A glycine in a short turn, flanked by helical residues, marks this binding site on a DUF721 domain-containing protein from Capnocytophaga. The binder is a nanobody, numbered sequentially rather than by an antibody scheme. Every structure and binding outcome here is computed, not measured.

Target: MSSYNLRYNSETPLKDVILAIFKRYNLNYGIDKVRVKEAWVEVMGKTIVRYTVNVRLQGSRLYVTLNNASLREDLNYGKSKLVNMLNEHLQKEVVKDIIFL

Starting nanobody: QVQLQESGGGLVQAGGSLRLSCAASGGTSSIYIMAWFRQAPGKAREFAAGIGWIAIPTDYEDSVKGRFTISRDNAKNTMYLQMNSLKPEDTAVYYCAAKVRGPLDPRLKESDVAYWGKGTQVTVSS

Structure prediction before any mutation:
């Protein structure tokens, strides 16, 4: 156990190391997809959530569908603040941009 | 630090109108919600009206709905409370309040408030 953690050696196929990295990335991304939807609800509060139709994370972009055009315009104006609020709640930089639909 | 300064209070007869102003200065980009609270003599301070930092949904305490209108001017960093059809029970010190984080719900509790103004007296005579 400890020797495995201390070094990588040529006896471990490169393919296996690459696959382990991809698996860890995909697991973390899947968790982030769930957590960001929960963060939207907790951070935006019930008034904004009432107008929210859908929240979807793709890459580092958060796509949010709203059924109120005035709210969509207002939130888009301040989206950099919203990104910071979401990432602060998540304790991780998950979101780099928000696209309001 | 955010500083809040109220103005527009005074004495008015029942049925009259007043407009309160709250000018915000300092780190105003950190303000998420602005609100008016009021404290009648011998009573606890209570929420009256709230508004988001970009004029998204507003909320009102039931006893002022339809008579009070909250608004804001982002260019001046100023929030307003238009008070119409005033009643003697509206007599109170009115405080400007600001919240800097957390949910964007415009209805605040005292524990949500990060910065308070000094208050402005509104007296409604019968």

At the start, the nanobody's CDR1 loop meets target K81 and M85, and CDR2 meets T47, I48, L71 and K81. CDR3 lies along target V43 to I48, including the glycine, G45, and also reaches M85. Substitutions are always in the binder, and each variant is built on the baseline, the best design so far.

## Variant 1

Problem: Binder I31, in CDR1, grazes target K81. Would I31->E change predicted binding?

Solution: Yes, predicted binding is weaker, and no reliable pose emerges. Glutamate might seem a natural partner for lysine, and the sparse contacts do not explain the loss.

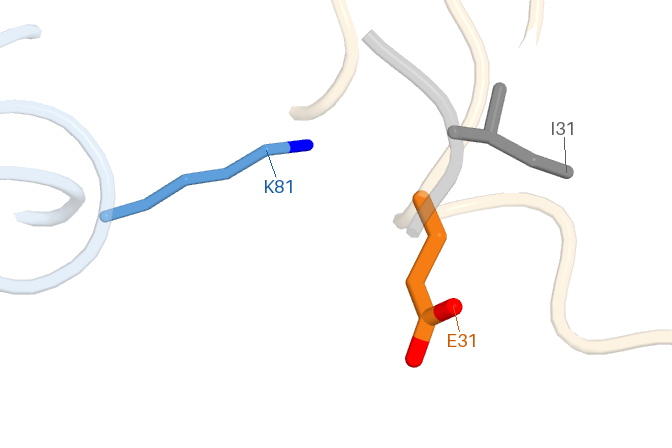
I31->E near target K81, with the old side chain gray, the new one orange and target residues blue. Dashes in these pictures mark polar contacts in a single prediction; the text counts only contacts that most of the models share.

## Variant 2

Problem: Binder P106, in CDR3, brushes target T47. Would skipping P106->I mean missing a better binder?

Solution: No, predicted binding declines. The placement becomes uncertain, perhaps because proline's rigid ring helps shape the loop.

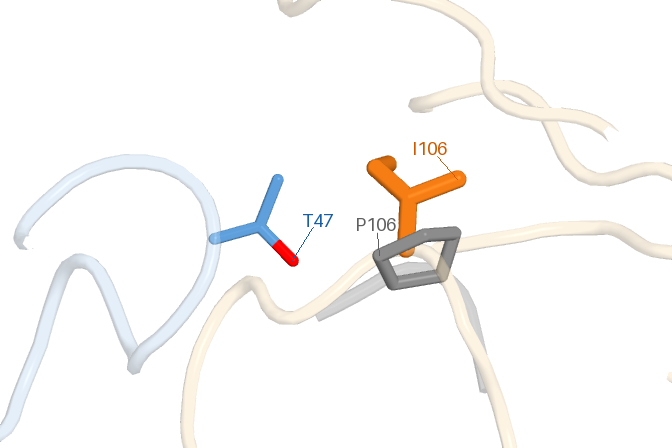
P106->I near target T47.

## Variant 3

Problem: Binder I54, in CDR2, lightly touches target D74 and L75, while P106 brushes T47. Would ordering I54->H with P106->H give a better binder?

Solution: No, a worse one is predicted, without a dependable pose. Both side chains become more polar, but their effects cannot be separated.

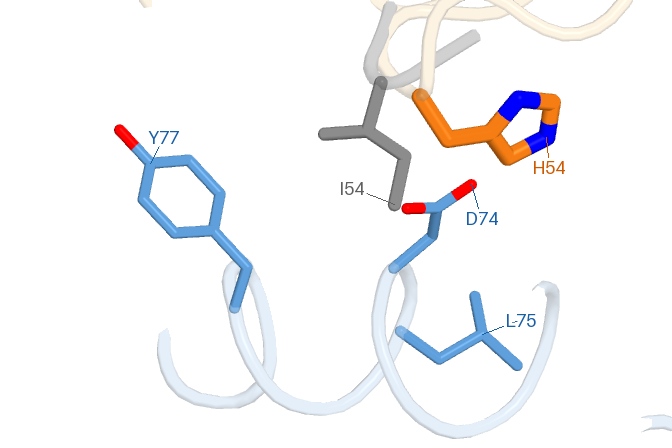
I54->H laid onto the earlier pose, near target D74, L75 and Y77.

## Variant 4

Problem: Binder L104, in CDR3, packs against target M44, I48 and M85, and forms backbone hydrogen bonds with V43 and M44. Does L104->Y leave affinity intact?

Solution: No, predicted affinity drops, and the pose is unresolved. A bulky ring with a hydroxyl probably suits this greasy pocket poorly.

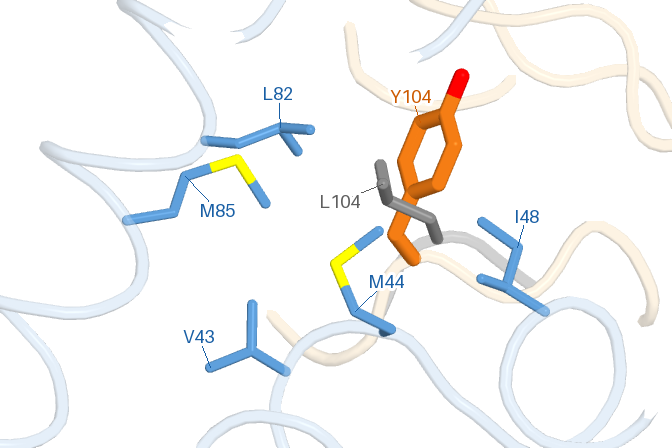
L104->Y among target V43, M44, I48, L82 and M85.

## Variant 5

Problem: Binder Y32 rests on target M85. Binder D105 lies against G45 and hydrogen-bonds to T47 and the backbone of K46 and T47. Does Y32->F with D105->I strengthen binding?

Solution: No, modelled binding weakens, with no trustworthy pose. Isoleucine's side chain cannot accept hydrogen bonds, a plausible cause, though Y32->F may contribute.

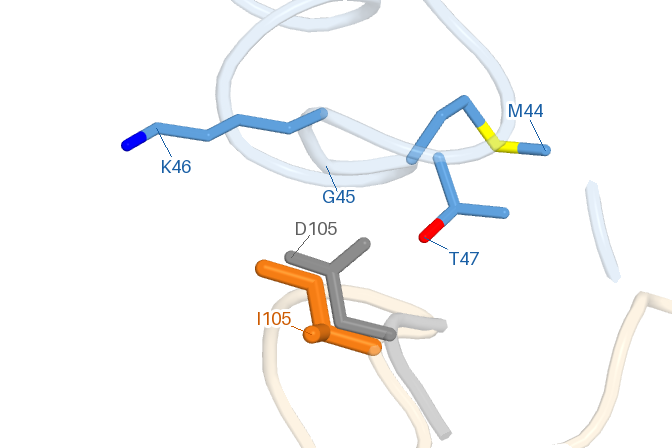
D105->I beside target G45, K46 and T47.

## Variant 6

Problem: Binder I56 packs against target I48, and D105 hydrogen-bonds to K46 and T47. Would I56->S with D105->E change binding?

Solution: Yes, predicted binding is stronger, and this becomes the baseline. Binder E105 keeps the hydrogen bonds and leans on target K46 instead of G45. Binder S56 grazes target D74, and binder A55 gains contact with L75. The retained carboxylate probably preserves the grip, but neither substitution can be credited alone.

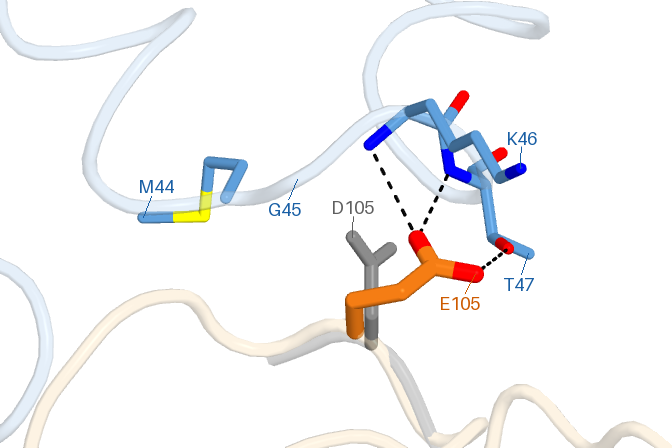
D105->E beside target G45, K46 and T47.

## Variant 7

Problem: Binder S29 and I31 each make a backbone hydrogen bond to target K81. Would leaving out S29->G with I31->Y forfeit a better binder?

Solution: No, computed binding declines. Neither new residue stays in touch with the target. Glycine's flexibility or tyrosine's bulk may displace CDR1.

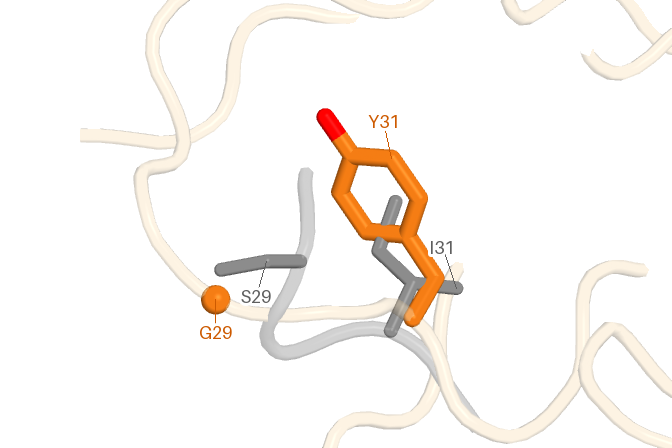
S29->G and I31->Y, with the old binder laid onto the new pose and no target residue close enough to draw.

## Variant 8

Problem: Binder L104 sits among target M44, I48 and M85, its backbone bonded to V43. Would choosing L104->F give a better binder?

Solution: No, a worse one is predicted. The ring keeps those contacts and reaches target L82, but binder Y32 loses its packing on K81. Extra bulk may shift the surrounding interface.

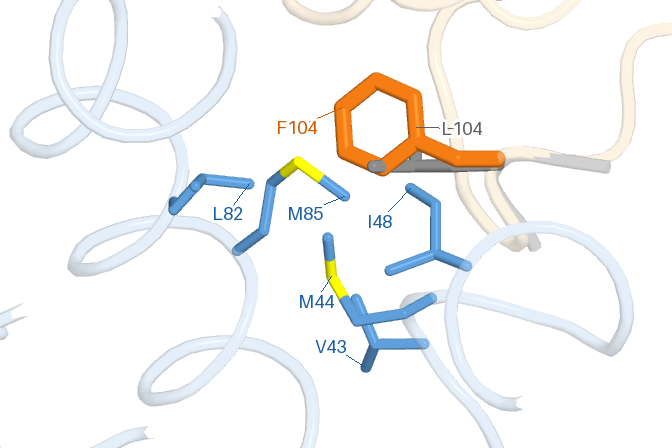
L104->F among target V43, M44, I48, L82 and M85.

## Variant 9

Problem: Binder P103 skims target E42, V43 and G45, beside L104 in its pocket. Does P103->M with L104->I preserve affinity?

Solution: No, predicted affinity drops sharply, and no reliable pose remains. Losing proline or branching the side chain nearer the backbone could each distort CDR3.

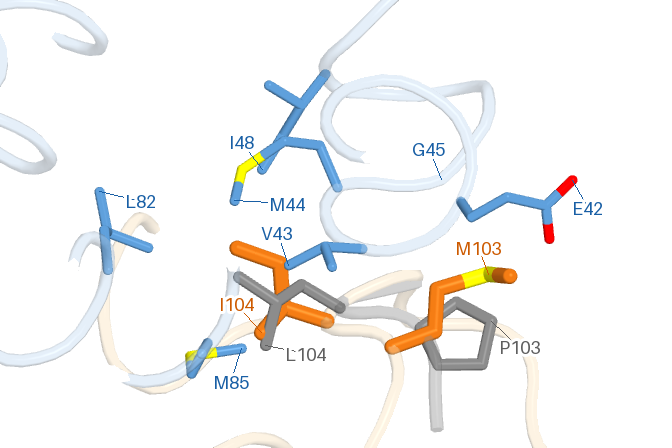
P103->M and L104->I near target E42, V43, M44, G45, I48 and M85.

## Variant 10

Problem: Binder P57 packs against target T47 and I48, while E105 hydrogen-bonds to K46 and T47. Does P57->L with E105->D bring stronger binding?

Solution: Yes, stronger binding is predicted, and both enter the baseline. Binder L57 extends to target L71, and D105 regains G45. Binder L104 recovers its backbone bond with target M44, although binder A55 leaves L75. Longer hydrophobic reach and a shorter acid may both improve the fit.

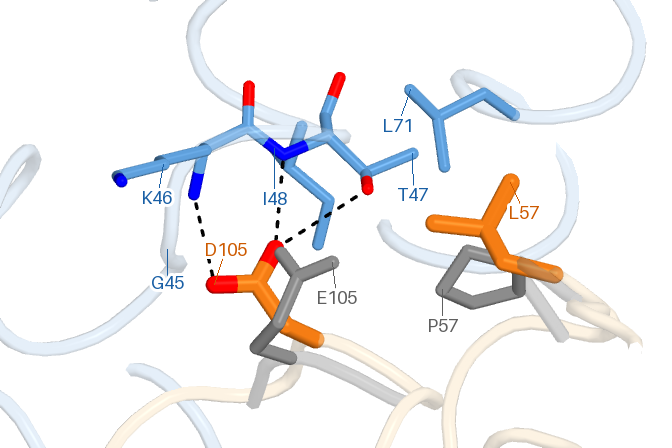
P57->L and E105->D near target G45, K46, T47, I48 and L71.

## Variant 11

Problem: Binder L57 covers target T47, I48 and L71, and P103 skims E42 through G45. Would L57->P with P103->S alter binding?

Solution: Yes, predicted binding is weaker. Proline falls short of target L71, and S103 still makes only glancing contact. Binder A55 and P106 gain packing, but I31, L104 and D105 each lose hydrogen bonding. Either substitution could loosen the fit.

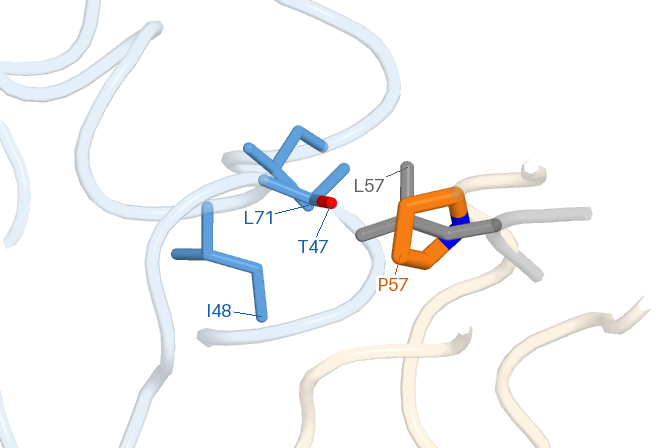
L57->P near target T47, I48 and L71.

## Variant 12

Problem: Binder D105 nestles against target G45 and K46, bonding to T47 and the backbone of K46 and T47. Would passing over D105->N mean missing a better binder?

Solution: No, predicted binding declines steeply. Asparagine keeps target G45 and a bond to T47 but loses the backbone bonds. Backbone NH groups at the start of a helix favor a negative partner, which likely explains why a similarly sized neutral amide falls short.

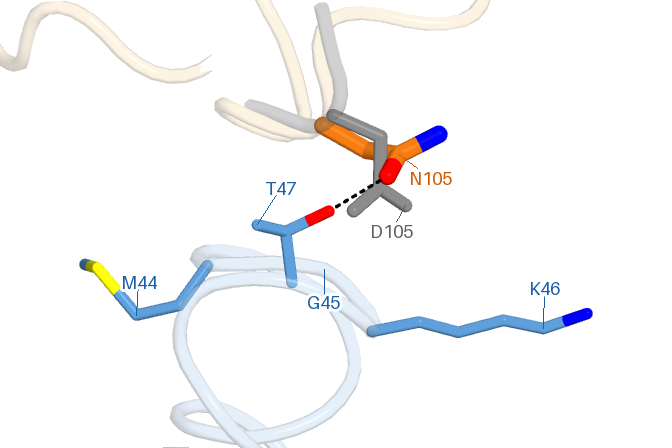
D105->N beside target G45, K46 and T47.

## Variant 13

Problem: Binder I54 now packs against target K81, L82 and M85, while P103 skims E42 through G45. Would ordering I54->Y with P103->M give a better binder?

Solution: No, a far worse one is predicted, with an uncertain pose. Tyrosine may crowd the target helix, or CDR3 may miss its proline.

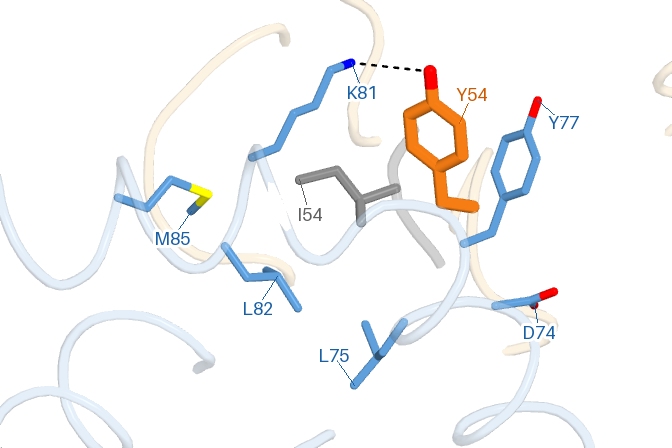
I54->Y near target L75, K81, L82 and M85.

## Variant 14

Problem: Binder L104 contacts target M44, I48 and M85, with backbone bonds to V43 and M44. Does L104->Y leave this baseline's affinity intact?

Solution: No, computed affinity falls heavily. Tyrosine keeps only target I48 and the V43 bond. Binder A55 gains target L75, but binder S56 loses its backbone bond to D74, and binder D105 loses G45 and the T47 backbone. The misfit appears to spread beyond the pocket.

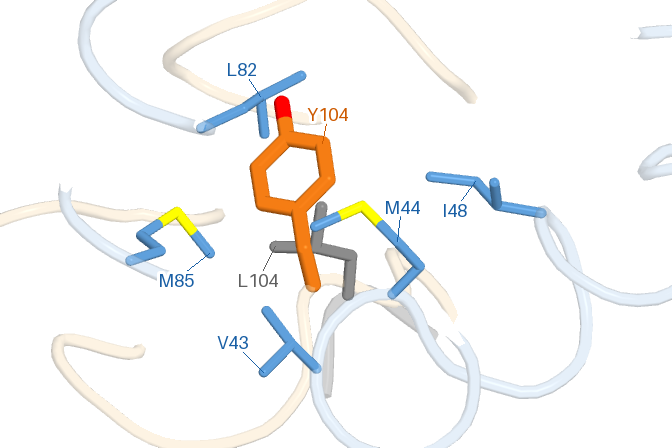
L104->Y among target V43, M44, I48, L82 and M85.

## Variant 15

Problem: Binder I31 bonds through its backbone to target K81, and D105 holds K46 and T47. Does I31->W with D105->H strengthen binding?

Solution: No, predicted binding is much weaker, and no credible pose forms. Losing the carboxylate could suffice, given D105->N, though tryptophan may add to the cost.

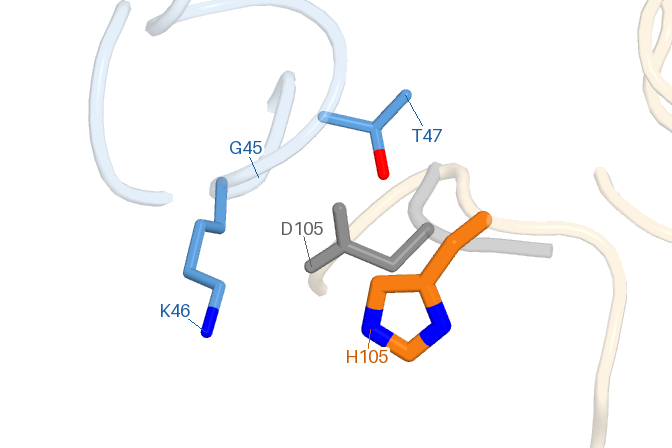
D105->H beside target G45, K46 and T47.

## Variant 16

Problem: Binder Y32, in CDR1, packs against target K81 and M85. Would Y32->H make any difference to binding?

Solution: Yes, predicted binding is stronger, and H32 joins the baseline. Histidine keeps target M85 but leaves K81, and binder L104 loses its backbone bond with V43. The smaller ring may sit more comfortably, but these contacts do not explain the gain.

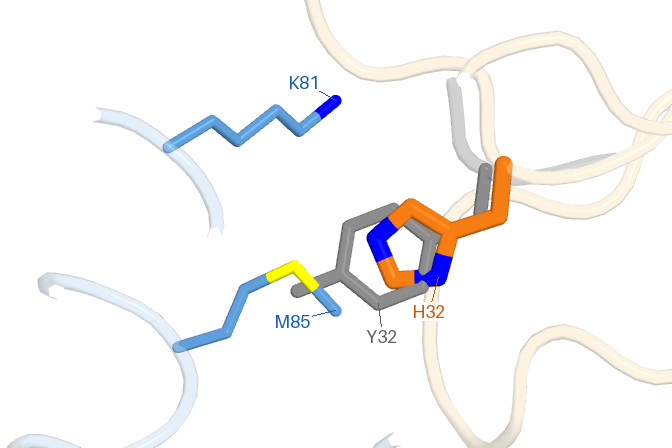
Y32->H near target K81 and M85.

## Variant 17

Problem: Binder H32 rests on target M85, and D105 holds the turn from G45 to T47. Would omitting H32->R with D105->E forfeit a better binder?

Solution: No, predicted binding is about the same, so the baseline stays. Binder R32 keeps target M85 and adds a salt bridge with E88. Binder E105 keeps the hydrogen bonds but leaves target G45, while binder L104 regains its V43 bond. The changes may offset each other, or each may matter little.

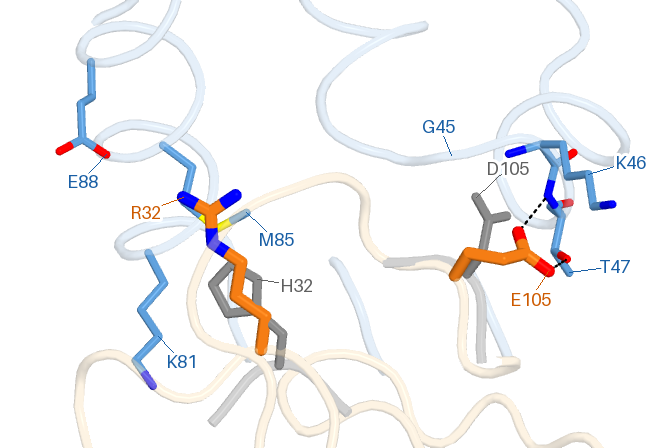
H32->R and D105->E near target G45, K46, T47, M85 and E88.

## Variant 18

Problem: Binder L104 packs against target M44, I48 and M85, its backbone bonded to M44. With H32 present, would L104->Y give a better binder?

Solution: No, a much worse one is predicted. Tyrosine loses target M85, and its backbone bond moves to V43. Binder I54 and A55 gain contacts, but binder S56, L57 and D105 lose target D74, L71 and G45, respectively. Again, the ring seems to unseat its neighbors.

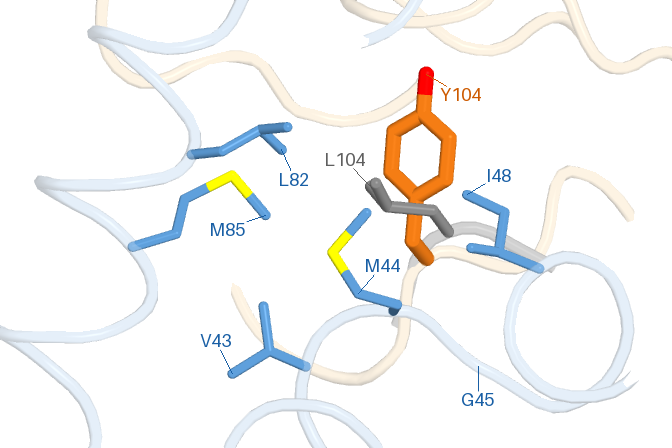
L104->Y among target V43, M44, I48, L82 and M85.

## Variant 19

Problem: Binder L57 covers target T47, I48 and L71, while L104 sits among M44, I48 and M85. Does L57->Y with L104->I preserve affinity?

Solution: No, predicted affinity drops greatly, and the placement is unreliable. Both patches may be sensitive to side-chain shape, but neither substitution is isolated.

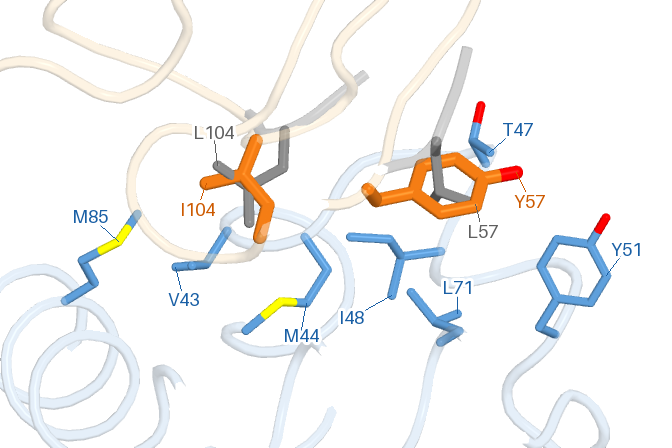
L57->Y and L104->I near target M44, T47, I48, Y51, L71 and M85.

## What this target wants

The overall best is variant 16, carrying Y32->H, I56->S and P57->L, with D105 restored. It is predicted to bind far better than the start, with moderate confidence in its interface.

Final nanobody: QVQLQESGGGLVQAGGSLRLSCAASGGTSSIHIMAWFRQAPGKAREFAAGIGWIASLTDYEDSVKGRFTISRDNAKNTMYLQMNSLKPEDTAVYYCAAKVRGPLDPRLKESDVAYWGKGTQVTVSS

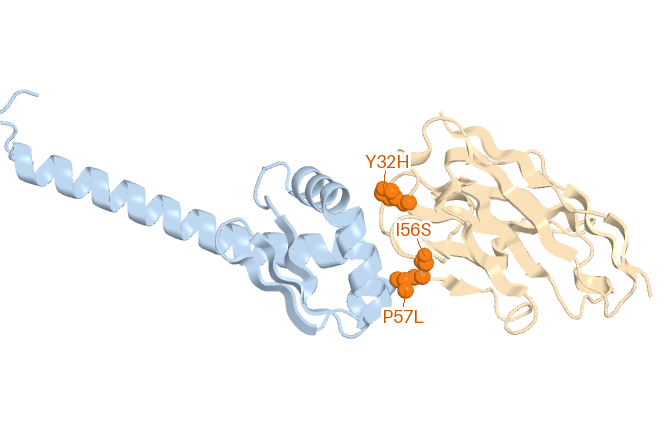
The whole final complex, with the target pale blue, the binder pale orange and side chains that differ from the start as orange spheres.

The predictions favor two CDR3 anchors. Binder position 104 needs leucine for the pocket of target M44, I48 and M85. Position 105 needs a carboxylate facing the backbone of target K46 and T47: aspartate or glutamate serves, while asparagine does not.

Around these, they favor binder H32 on target M85 and backbone bonds from binder S29 to target K81. In CDR2, they favor I54 against target K81 and L82, S56 beside D74, and L57 across T47, I48 and L71, although the evidence for these three comes from paired substitutions.

The predictions discourage aromatic rings at binder position 104, removing the charge at 105, and replacing I31 or P106. They also caution against replacing P103 or placing rings at 54 or tyrosine at 57, each tried only alongside another change.